Designing a nanobody against a Burkholderia transmembrane protein

The target is a transmembrane protein from the bacterial genus Burkholderia; the chain shown may be one domain of it.

Target sequence: MADPQTVTLAVTQAAAQPVNWWVVGASSAVISALVNGGFKWWEYRATRREEQARRAEQRAPALLNAALMLEAFARQAVGYLDGCAAQISACVAEMHGDAPGELPKWTPLTFDTSIVSDWTDVPVAIVSQCRELPIALEASHGWIDQAAREWADNREAYELDGQRAILYGTIAADLARQIRADIKTDPSVLAQDCAARLLREYHDLQQRYGARPGEVELIPDLRARFERELPARRSARVRRASERG

The binder is a nanobody, numbered sequentially along the chain shown. It meets its target mainly through three loops: CDR1, CDR2 and CDR3.

Starting binder sequence: DVQLVESGGGLVQAGGSLRVSCAASGRSLSTYIMGWFRQAPGKEREFVAAINWGDGSTYYADSVKGRFTISRDSAKNTVYLQMNSLKPEDTAVYYCAAVLIFLVRDVYDESEYNYWGQGTQVTVSS

Predicted complex (target, then binder):
């Protein structure tokens, strides 16, 4: 009787060789599926990386052209700001009874998107920002025209106009910097110098606004930006003043 | 605010010459574009000439090129329109207008100009 259980166990273990054969076959299929699945997943990811790199190479020329366009606008904005400074100096000289010097030829501040002939490969977010710039330039121009009719004198009007160059030149320079980082190219020394100049003017104006709120008149877009960028200090002071009234 | 007063209009024979003036008060014109427009009886007001005060650039309607000259006098805060070789079709009320330099998109467009004078009559008899 011990023999039947021992033989049965031995035979069952030997007969379990067919089950072991079935388990061996199943284990081989599982290993093959994991290896094939891992290889297919690795090959799928490699193909995706190659496709992404190819798309990035196709988009790089269009993105470079967009960056060059934005950098050209930033250069124009620096020159325009110098023109505003000359006009302001003329206004100040006249207030003191002095004759102003001859002023440089005036050229309007415009953002020319036609420099980029093909926007197909430019990401929509960049296209959107590039198309919003001329709209914002027009809106701020109209606002300053109204201010000049209602309350701004000549000096104030040119100071507000200079703020357009500072704000939208800085926006353009920052977008160009982001594009350059994406396509891994460096801007020219001139483009870097223009961007740095615009950023200094932006921060100087922001610091003056923060130190003496209500004494620095700003175009609406710039005021909205500074309020977001300085909200804690300014909001706390304004809230305390209104609560005491 | 800028107040503009035209003067120097009158009656002149065809082929003659006349100079109209626009004196400004309230602000210096050094940062302005100054324009001359005219309106004949029963017609729309039309562009004649303009000057960018700051850089001296001048603009003329085709109908007056070579005959009219726009100029400025900073000491008198005054813009002049010298009209030579006058024709009967130049008969109109001549208006002076002003706008800040950076606000102008189209110097030929009257809607761009912020300040206007009351006009001076120029009559050219044949």
């Amino acid at each position: 009787m011990a023999d039947p259980q021992t033989v049965t166990l031995a035979v069952t273990q030997a007969a379990a060789q067919p089950v072991n054969w079935w388990v061996v076959g199943a284990s081989s299929a599982v290993i093959s599926a994991l290896v094939n699945g891992g290889f297919k997943w690795w090959e799928y990811r490699a193909t995706r990386r190659e496709e992404q790199a190819r798309r990035a190479e196709q988009r790089a020329p269009a993105l470079l052209n967009a960056a060059l366009m934005l950098e050209a606008f930033a250069r124009q904005a620096v020159g325009y700001l110098d023109g505003c400074a000359a006009q302001i100096s003329a206004c100040v000289a006249e207030m003191h009874g002095d004759a102003p010097g001859e002023l440089p030829k005036w050229t309007p501040l415009t953002f020319d998107t036609s420099i980029v002939s093909d926007w197909t490969d430019v990401p929509v977010a960049i296209v959107s920002q590039c198309r919003e710039l001329p709209i914002a330039l027009e809106a701020s121009h109209g606002w300053i025209d109204q201010a000049a009719r209602e309350w701004a004198d000549n000096r104030e009007a040119y100071e507000l106009d200079g703020q357009r160059a500072i704000l939208y030149g800085t926006i353009a320079a920052d977008l160009a910097r982001q594009i350059r980082a994406d396509i891994k190219t460096d801007p020219s020394v001139l483009a870097q110098d223009c961007a740095a100049r615009l950023l200094r003017e932006y921060h100087d104006l922001q610091q003056r606004y923060g130190a003496r709120p209500g004494e620095v008149e700003l175009i609406p877009d710039l005021r909205a930006r500074f309020e977001r960028e300085l909200p804690a200090r300014r909001s706390a002071r304004v809230r305390r003043a209104s609560e005491r009234g | 605010d800028v107040q503009l007063v035209e003067s120097g209009g009158g009656l002149v024979q065809a082929g003659g010459s006349l100079r109209v003036s626009c004196a400004a008060s309230g602000r210096s014109l050094s940062t302005y574009i100054m324009g001359w427009f005219r309106q004949a009886p029963g017609k729309e007001r039309e562009f004649v000439a303009a000057i960018n005060w700051g850089d001296g650039s001048t603009y003329y309607a085709d109908s007056v090129k070579g005959r009219f000259t726009i100029s400025r006098d900073s000491a008198k805060n005054t813009v002049y329109l010298q009209m030579n070789s006058l024709k009967p079709e130049d008969t109109a009320v001549y208006y002076c207008a002003a706008v800040l330099i950076f606000l102008v998109r189209d110097v030929y467009d009257e809607s761009e100009y912020n300040y206007w004078g009351q006009g001076t009559q120029v009559t050219v008899s044949s």

The target site combines helices and loops. Its helices offer polar and charged side chains, including Q87, E94, H141, D145, R149, N154 and D161, alongside the aromatic Y158. A nearby loop brings P100, E102, L103, P104, K105, W106 and P108. A binder here therefore faces acids, bases and exposed aromatic rings at once. The starting binder has no reliably modelled pose on this surface.

All structures and binding effects described here are computed, not measured. In each round, mutations are made to the parent, meaning the best design so far.

1. The parent is the starting binder. What do S28R in CDR1, D55E in CDR2 and R105T in CDR3 do together?
Prediction: the modelled interaction gets weaker, and the parent stays. S28R adds a positive charge, R105T removes one, and D55E keeps its charge on a longer side chain. Neither design has a dependable pose, so contacts cannot explain the result.

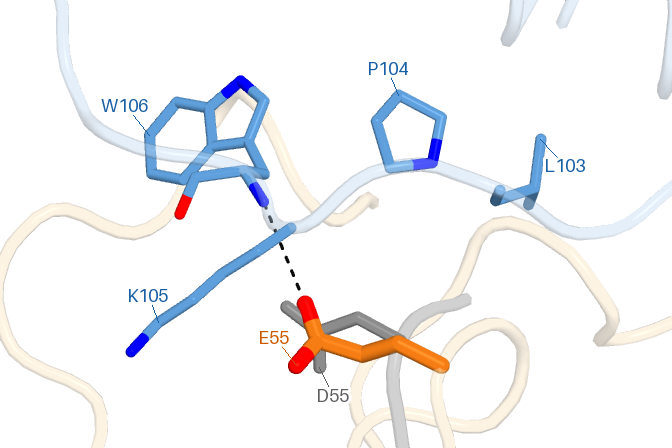
Close-up of D55E, with the old side chain gray, the new one orange, and target residues L103, P104, K105 and W106 blue. These views use one predicted model apiece and draw its polar contacts as dashes; the text counts only contacts that most of the models share.

2. What follows from S28T in CDR1 with N52F in CDR2?
Prediction: predicted affinity rises, and both mutations are carried forward. The binder's T28 now sits against the target's E94, and its backbone hydrogen-bonds that residue. F52 replaces a polar side chain with an aromatic one but has no lasting contact yet. The pair is untested separately, so neither mutation earns the credit alone.

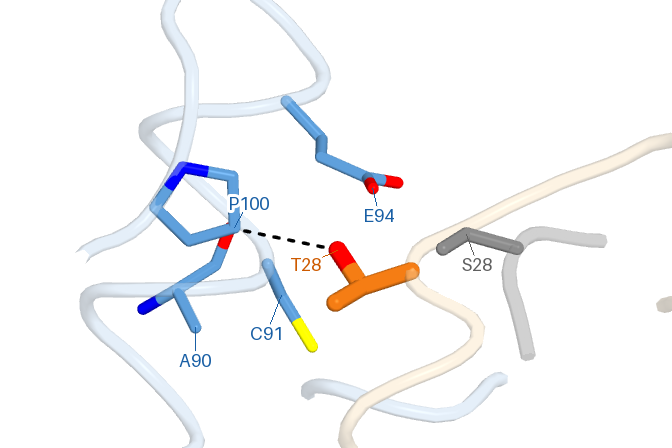
Close-up of S28T, with target residues A90, C91, E94 and P100.

3. CDR3 takes three mutations: I101Y, L103G and V104S. How does the parent compare?
Prediction: predicted binding is essentially unchanged, so the parent stays. Y101 keeps I101's contact with the target's W106 and adds K105, while its side chain hydrogen-bonds the backbone of W106. In exchange, L103 gives up its contacts with I144 and D145 and its backbone bond to H141; G103 touches the target only lightly. F102 also loses W106, and R105 loses a salt bridge with E138. The gains and losses plausibly offset each other.

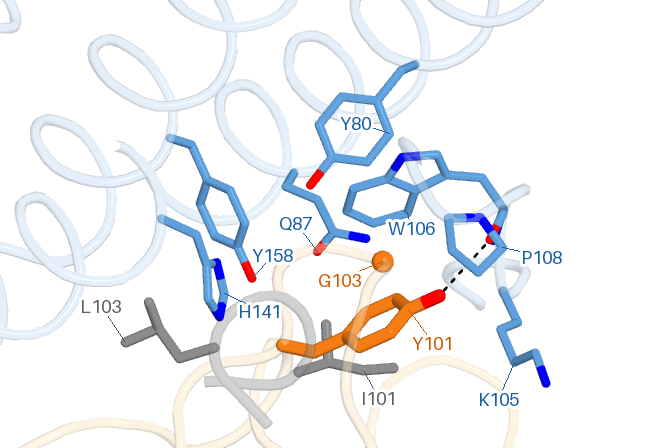
Close-up of I101Y and L103G, with target residues Y80, Q87, K105, W106, P108, H141 and Y158.

4. L103G and V104S return, now with T31N in CDR1 and I101 left in place. What changes?
Prediction: the modelled interaction gets stronger, and all three mutations join the parent. N31 hydrogen-bonds the target's Q87 and keeps T31's contacts with Y158; its side-chain amide plausibly suits polar Q87 better than threonine does. The backbone of G103 now reaches Y80, W106 and D161, and that of S104 reaches H141. F52 settles against W106, and D55 against K105. R105's salt bridge with E138 is lost here too. The three mutations share the credit.

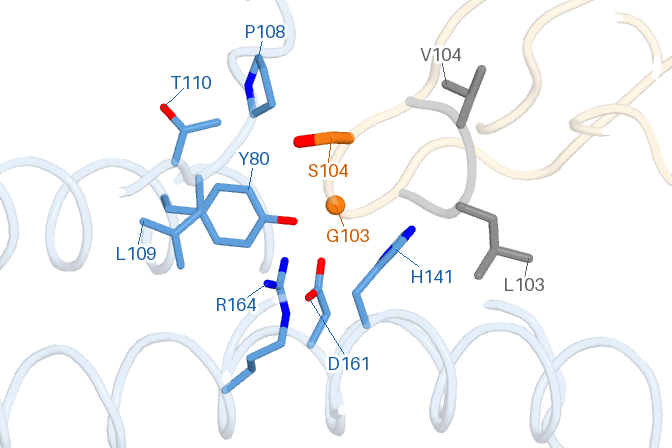
Close-up of L103G and V104S, with the old binder laid onto the new pose and target residues Y80, P108, L109, T110, H141, D161 and R164.

5. What happens when R27S in CDR1 is paired with I101K in CDR3?
Prediction: the pair is computed to be highly unfavorable, and the parent stays. In the parent, R27 hydrogen-bonds the target's N154, while I101 lies against W106 and its backbone bonds Y158. The variant has no trustworthy pose. Lysine probably fits poorly because it puts a charge where a greasy side chain met an aromatic ring, but R27S may contribute as much.

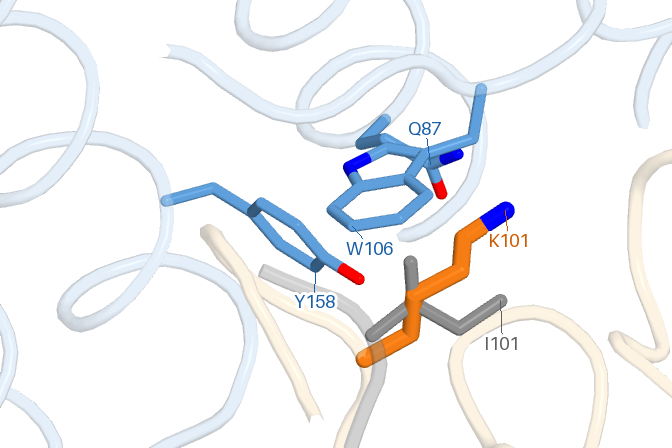
Close-up of I101K, with target residues Q87, W106 and Y158.

6. One mutation goes into each loop: Y32N in CDR1, F52M in CDR2 and S104D in CDR3. What is the effect?
Prediction: predicted affinity falls sharply, and the parent is kept. Y32 had hydrogen-bonded the target's N154, F52 had rested on W106, and S104's backbone had bonded H141. None of these contacts can be confirmed in the variant. Y32N and F52M each remove an aromatic ring, a likely loss, though the three effects cannot be separated.

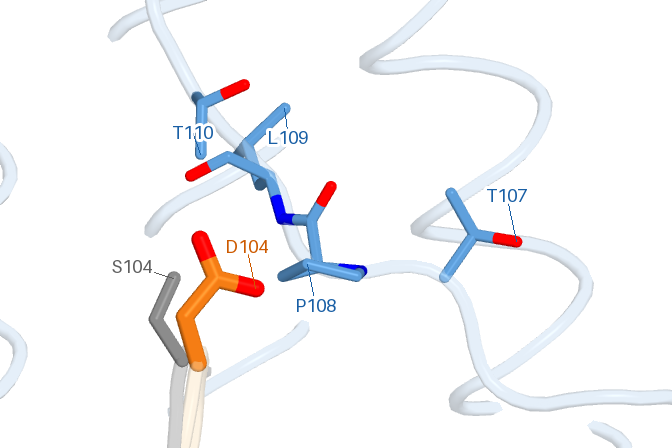
Close-up of S104D, with the variant laid onto the earlier design's pose and target residues T107, P108, L109 and T110.

7. How does the parent respond to S57F in CDR2 and I101M in CDR3?
Prediction: predicted binding is reduced, though less severely than in the previous two rounds, and the parent stays. M101 preserves both of I101's contacts, with W106 and with Y158. S57 only grazed the target's K105, and F57 finds no stable partner. The listed contacts barely change, so they do not account for the drop.

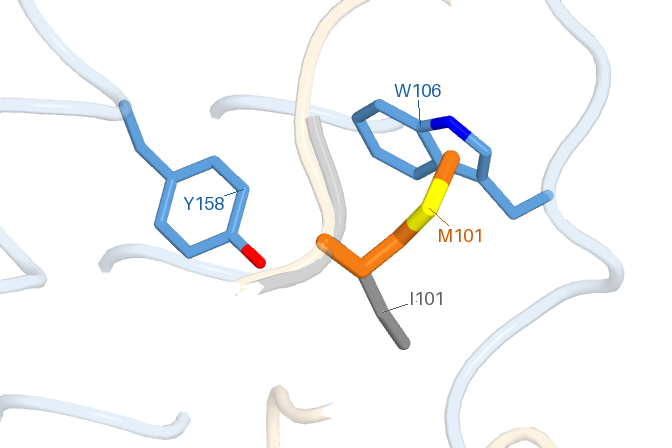
Close-up of I101M, with target residues W106 and Y158.

8. Two conservative mutations come next: N31Q in CDR1 and E112D in CDR3. Do they matter?
Prediction: the modelled interaction gets much weaker, and the parent stays. N31 had bonded Q87 and lain against Y158, while E112 made only slight contact with the target's R149. Glutamine keeps the amide but is longer, which may disturb a close fit. E112D keeps the charge on a shorter side chain, and its share is unknown.

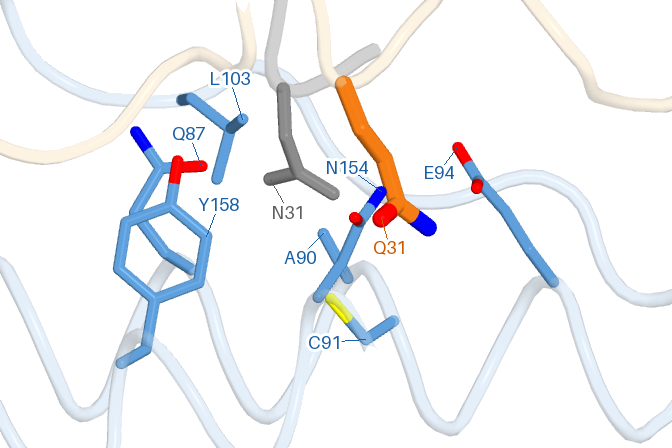
Close-up of N31Q, with the variant laid onto the earlier design's pose and target residues Q87, A90, C91, E94, L103, N154 and Y158.

9. What do G54D in CDR2 and G103A with S104A in CDR3 do?
Prediction: the set is computed to be strongly unfavorable, and the parent remains. G54 lies near the target's E102 and L103, so an added aspartate may be repelled by E102. G103 and S104 had supplied backbone bonds to Y80, W106, D161 and H141, none of which can be confirmed now. No single mutation can be blamed.

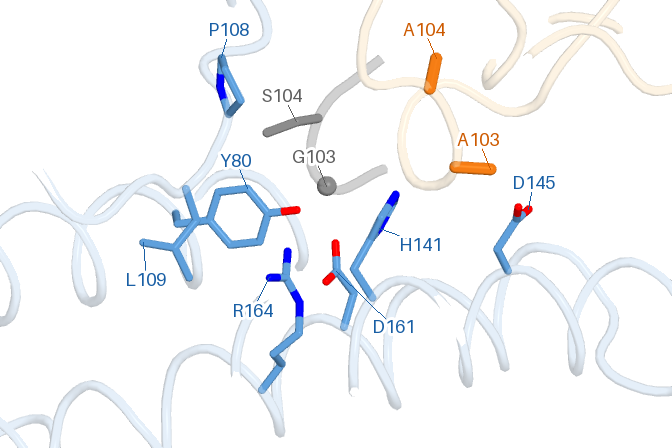
Close-up of G103A and S104A, with the variant laid onto the earlier design's pose and target residues Y80, P108, L109, H141, D145, D161 and R164.

10. F102T and N114H both fall in CDR3. What do they do?
Prediction: predicted affinity rises by a large margin, and both mutations are carried forward. F102 had covered H141, I144, D145, Y158 and D161. T102 touches fewer residues, but hydrogen-bonds H141 through both side chain and backbone, perhaps a better match for this polar patch. H114 keeps N114's contact with R149 and adds D145, and R105 now meets H141. S104's backbone bond to H141 disappears. The credit belongs to the pair.

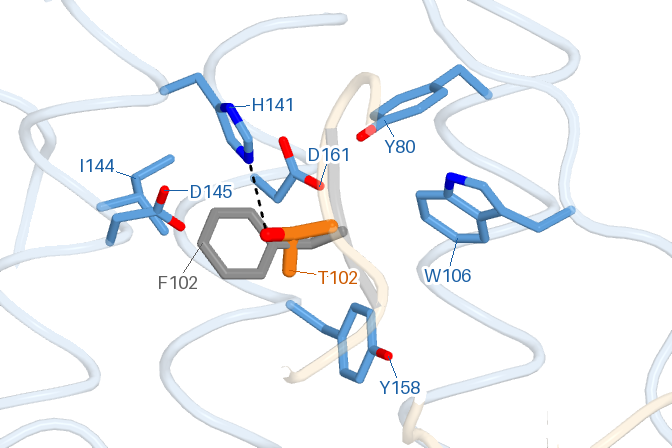
Close-up of F102T, with target residues Y80, W106, H141, I144, D145, Y158 and D161.

11. What is the result of D55G in CDR2 with I101Y in CDR3?
Prediction: predicted binding is greatly reduced, and the parent stays. D55 had sat against the target's K105, and glycine removes that negative charge beside a positive one, a plausible cost. I101 had held W106 and Y158. The variant's contacts cannot be modelled reliably, so the two effects stay entangled.

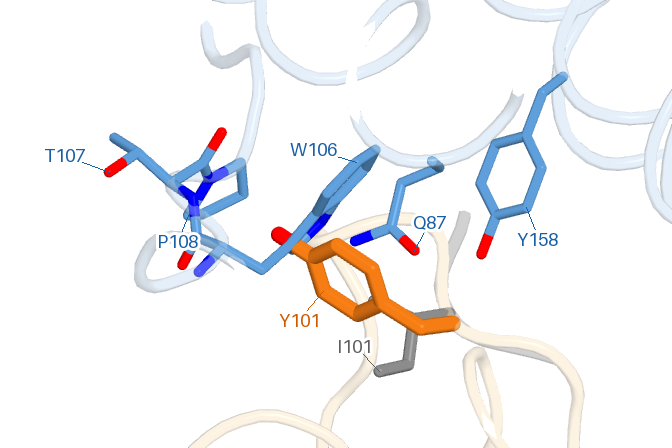
Close-up of I101Y, with the variant laid onto the earlier design's pose and target residues Q87, W106, T107, P108 and Y158.

12. CDR3 now takes I101Y, T102F and R105G. How does this compare?
Prediction: the modelled interaction gets far weaker, so the parent is retained. T102F restores the earlier phenylalanine and removes the hydroxyl that bonded H141. R105G deletes a positive charge that had formed a salt bridge with the target's D145, a likely penalty. With no dependable pose and three mutations, the blame cannot be divided.

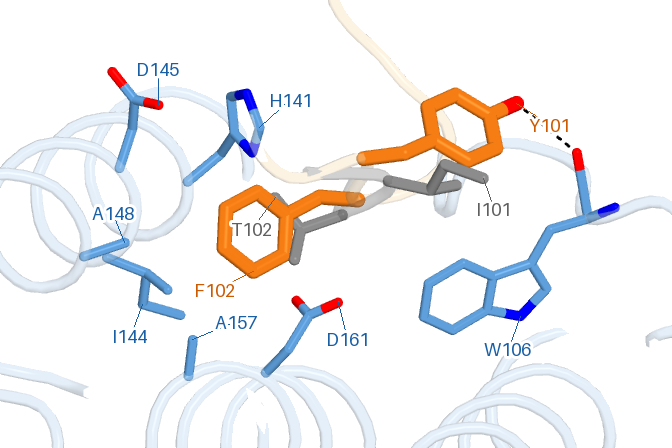
Close-up of T102F and I101Y, with target residues W106, H141, I144, D145, A148, A157 and D161.

13. What does L100G do alongside I101Y?
Prediction: predicted affinity falls steeply, and the parent stays. This variant does have a modelled pose. Y101 moves away from W106 to H141, I144, A157, Y158 and D161, and hydrogen-bonds D161. L100 had covered N154 and Y158; G100 keeps only a backbone bond to Y158. R27 loses N154, N31 loses Y158, and E112 now lies near D145, where like charges should repel. New contacts evidently do not guarantee a better prediction.

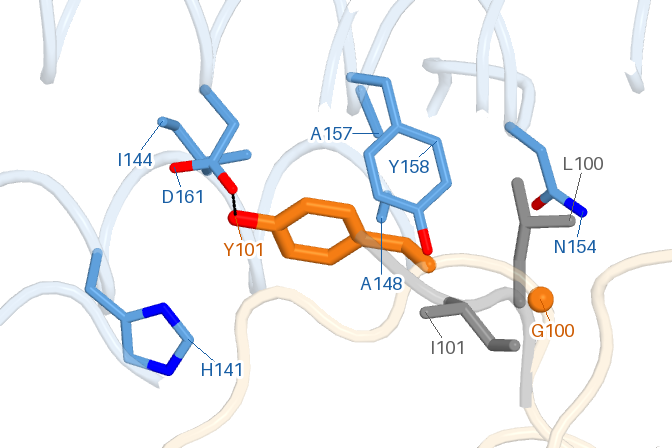
Close-up of I101Y and L100G, with the old binder laid onto the new pose and target residues H141, I144, A148, N154, A157, Y158 and D161.

14. T102F is added to that same pair, L100G and I101Y. What now?
Prediction: the trio is computed to be very unfavorable against the parent, which stays. It puts at risk L100's cover over N154 and Y158, I101's hold on W106 and T102's bonds to H141. Glycine has no side chain to replace leucine's nonpolar surface, a probable part of the loss. No firm pose shows what the new residues do.

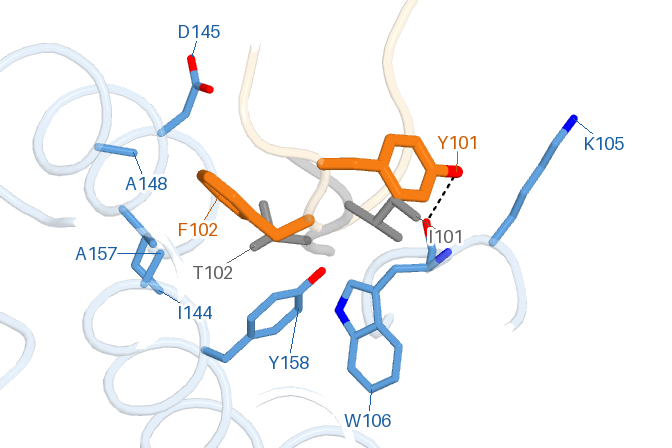
Close-up of T102F and I101Y, with target residues K105, W106, I144, D145, A148, A157 and Y158.

15. Finally, what do Y32G in CDR1 and G103K in CDR3 do?
Prediction: predicted binding drops heavily, and the parent stands. Y32 had hydrogen-bonded and covered the target's N154, and glycine has no side chain to do either. G103's backbone had bonded Y80, W106 and D161; lysine adds bulk and charge there. The variant's pose is unreliable, so the shares remain unknown.

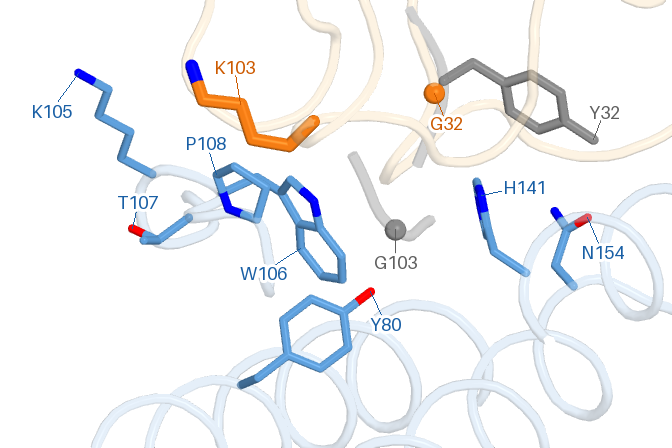
Close-up of G103K and Y32G, with the variant laid onto the earlier design's pose and target residues Y80, K105, W106, T107, P108, H141 and N154.

The overall best is the parent set in round 10, carrying S28T, T31N, N52F, F102T, L103G, V104S and N114H. It is predicted to bind far better than the starting binder, with moderate confidence in its modelled interface.

Final binder sequence: DVQLVESGGGLVQAGGSLRVSCAASGRTLSNYIMGWFRQAPGKEREFVAAIFWGDGSTYYADSVKGRFTISRDSAKNTVYLQMNSLKPEDTAVYYCAAVLITGSRDVYDESEYHYWGQGTQVTVSS

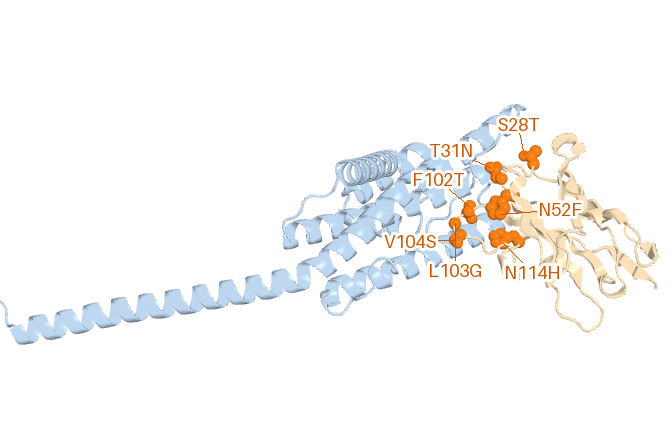
The whole final complex, with the target pale blue, the binder pale orange, and side chains that differ from the start shown as orange spheres.

What does this target want from a binder? In CDR1, the predictions favor small polar residues at T28 and S30 beside E94, asparagine at N31 for Q87 and Y158, and R27 and Y32 for N154. In CDR2, they favor an aromatic F52 against W106 and an acidic D55 by K105.

In CDR3, they favor nonpolar L100 and I101 over N154, Y158 and W106, and T102 for H141. G103 works through its backbone, R105 pairs with D145, and H114 sits by D145 and R149. S104 belongs to the best design, but its own contribution is unclear.

What should be avoided? The predictions disfavor sets that shorten L100 to glycine, put lysine at 101, remove the ring at 32 or 52, or replace G103 with alanine or lysine. Tyrosine at 101 never improves on the parent, though it always arrives with other mutations. Because every round combines mutations, these are leanings to test one at a time, not settled rules.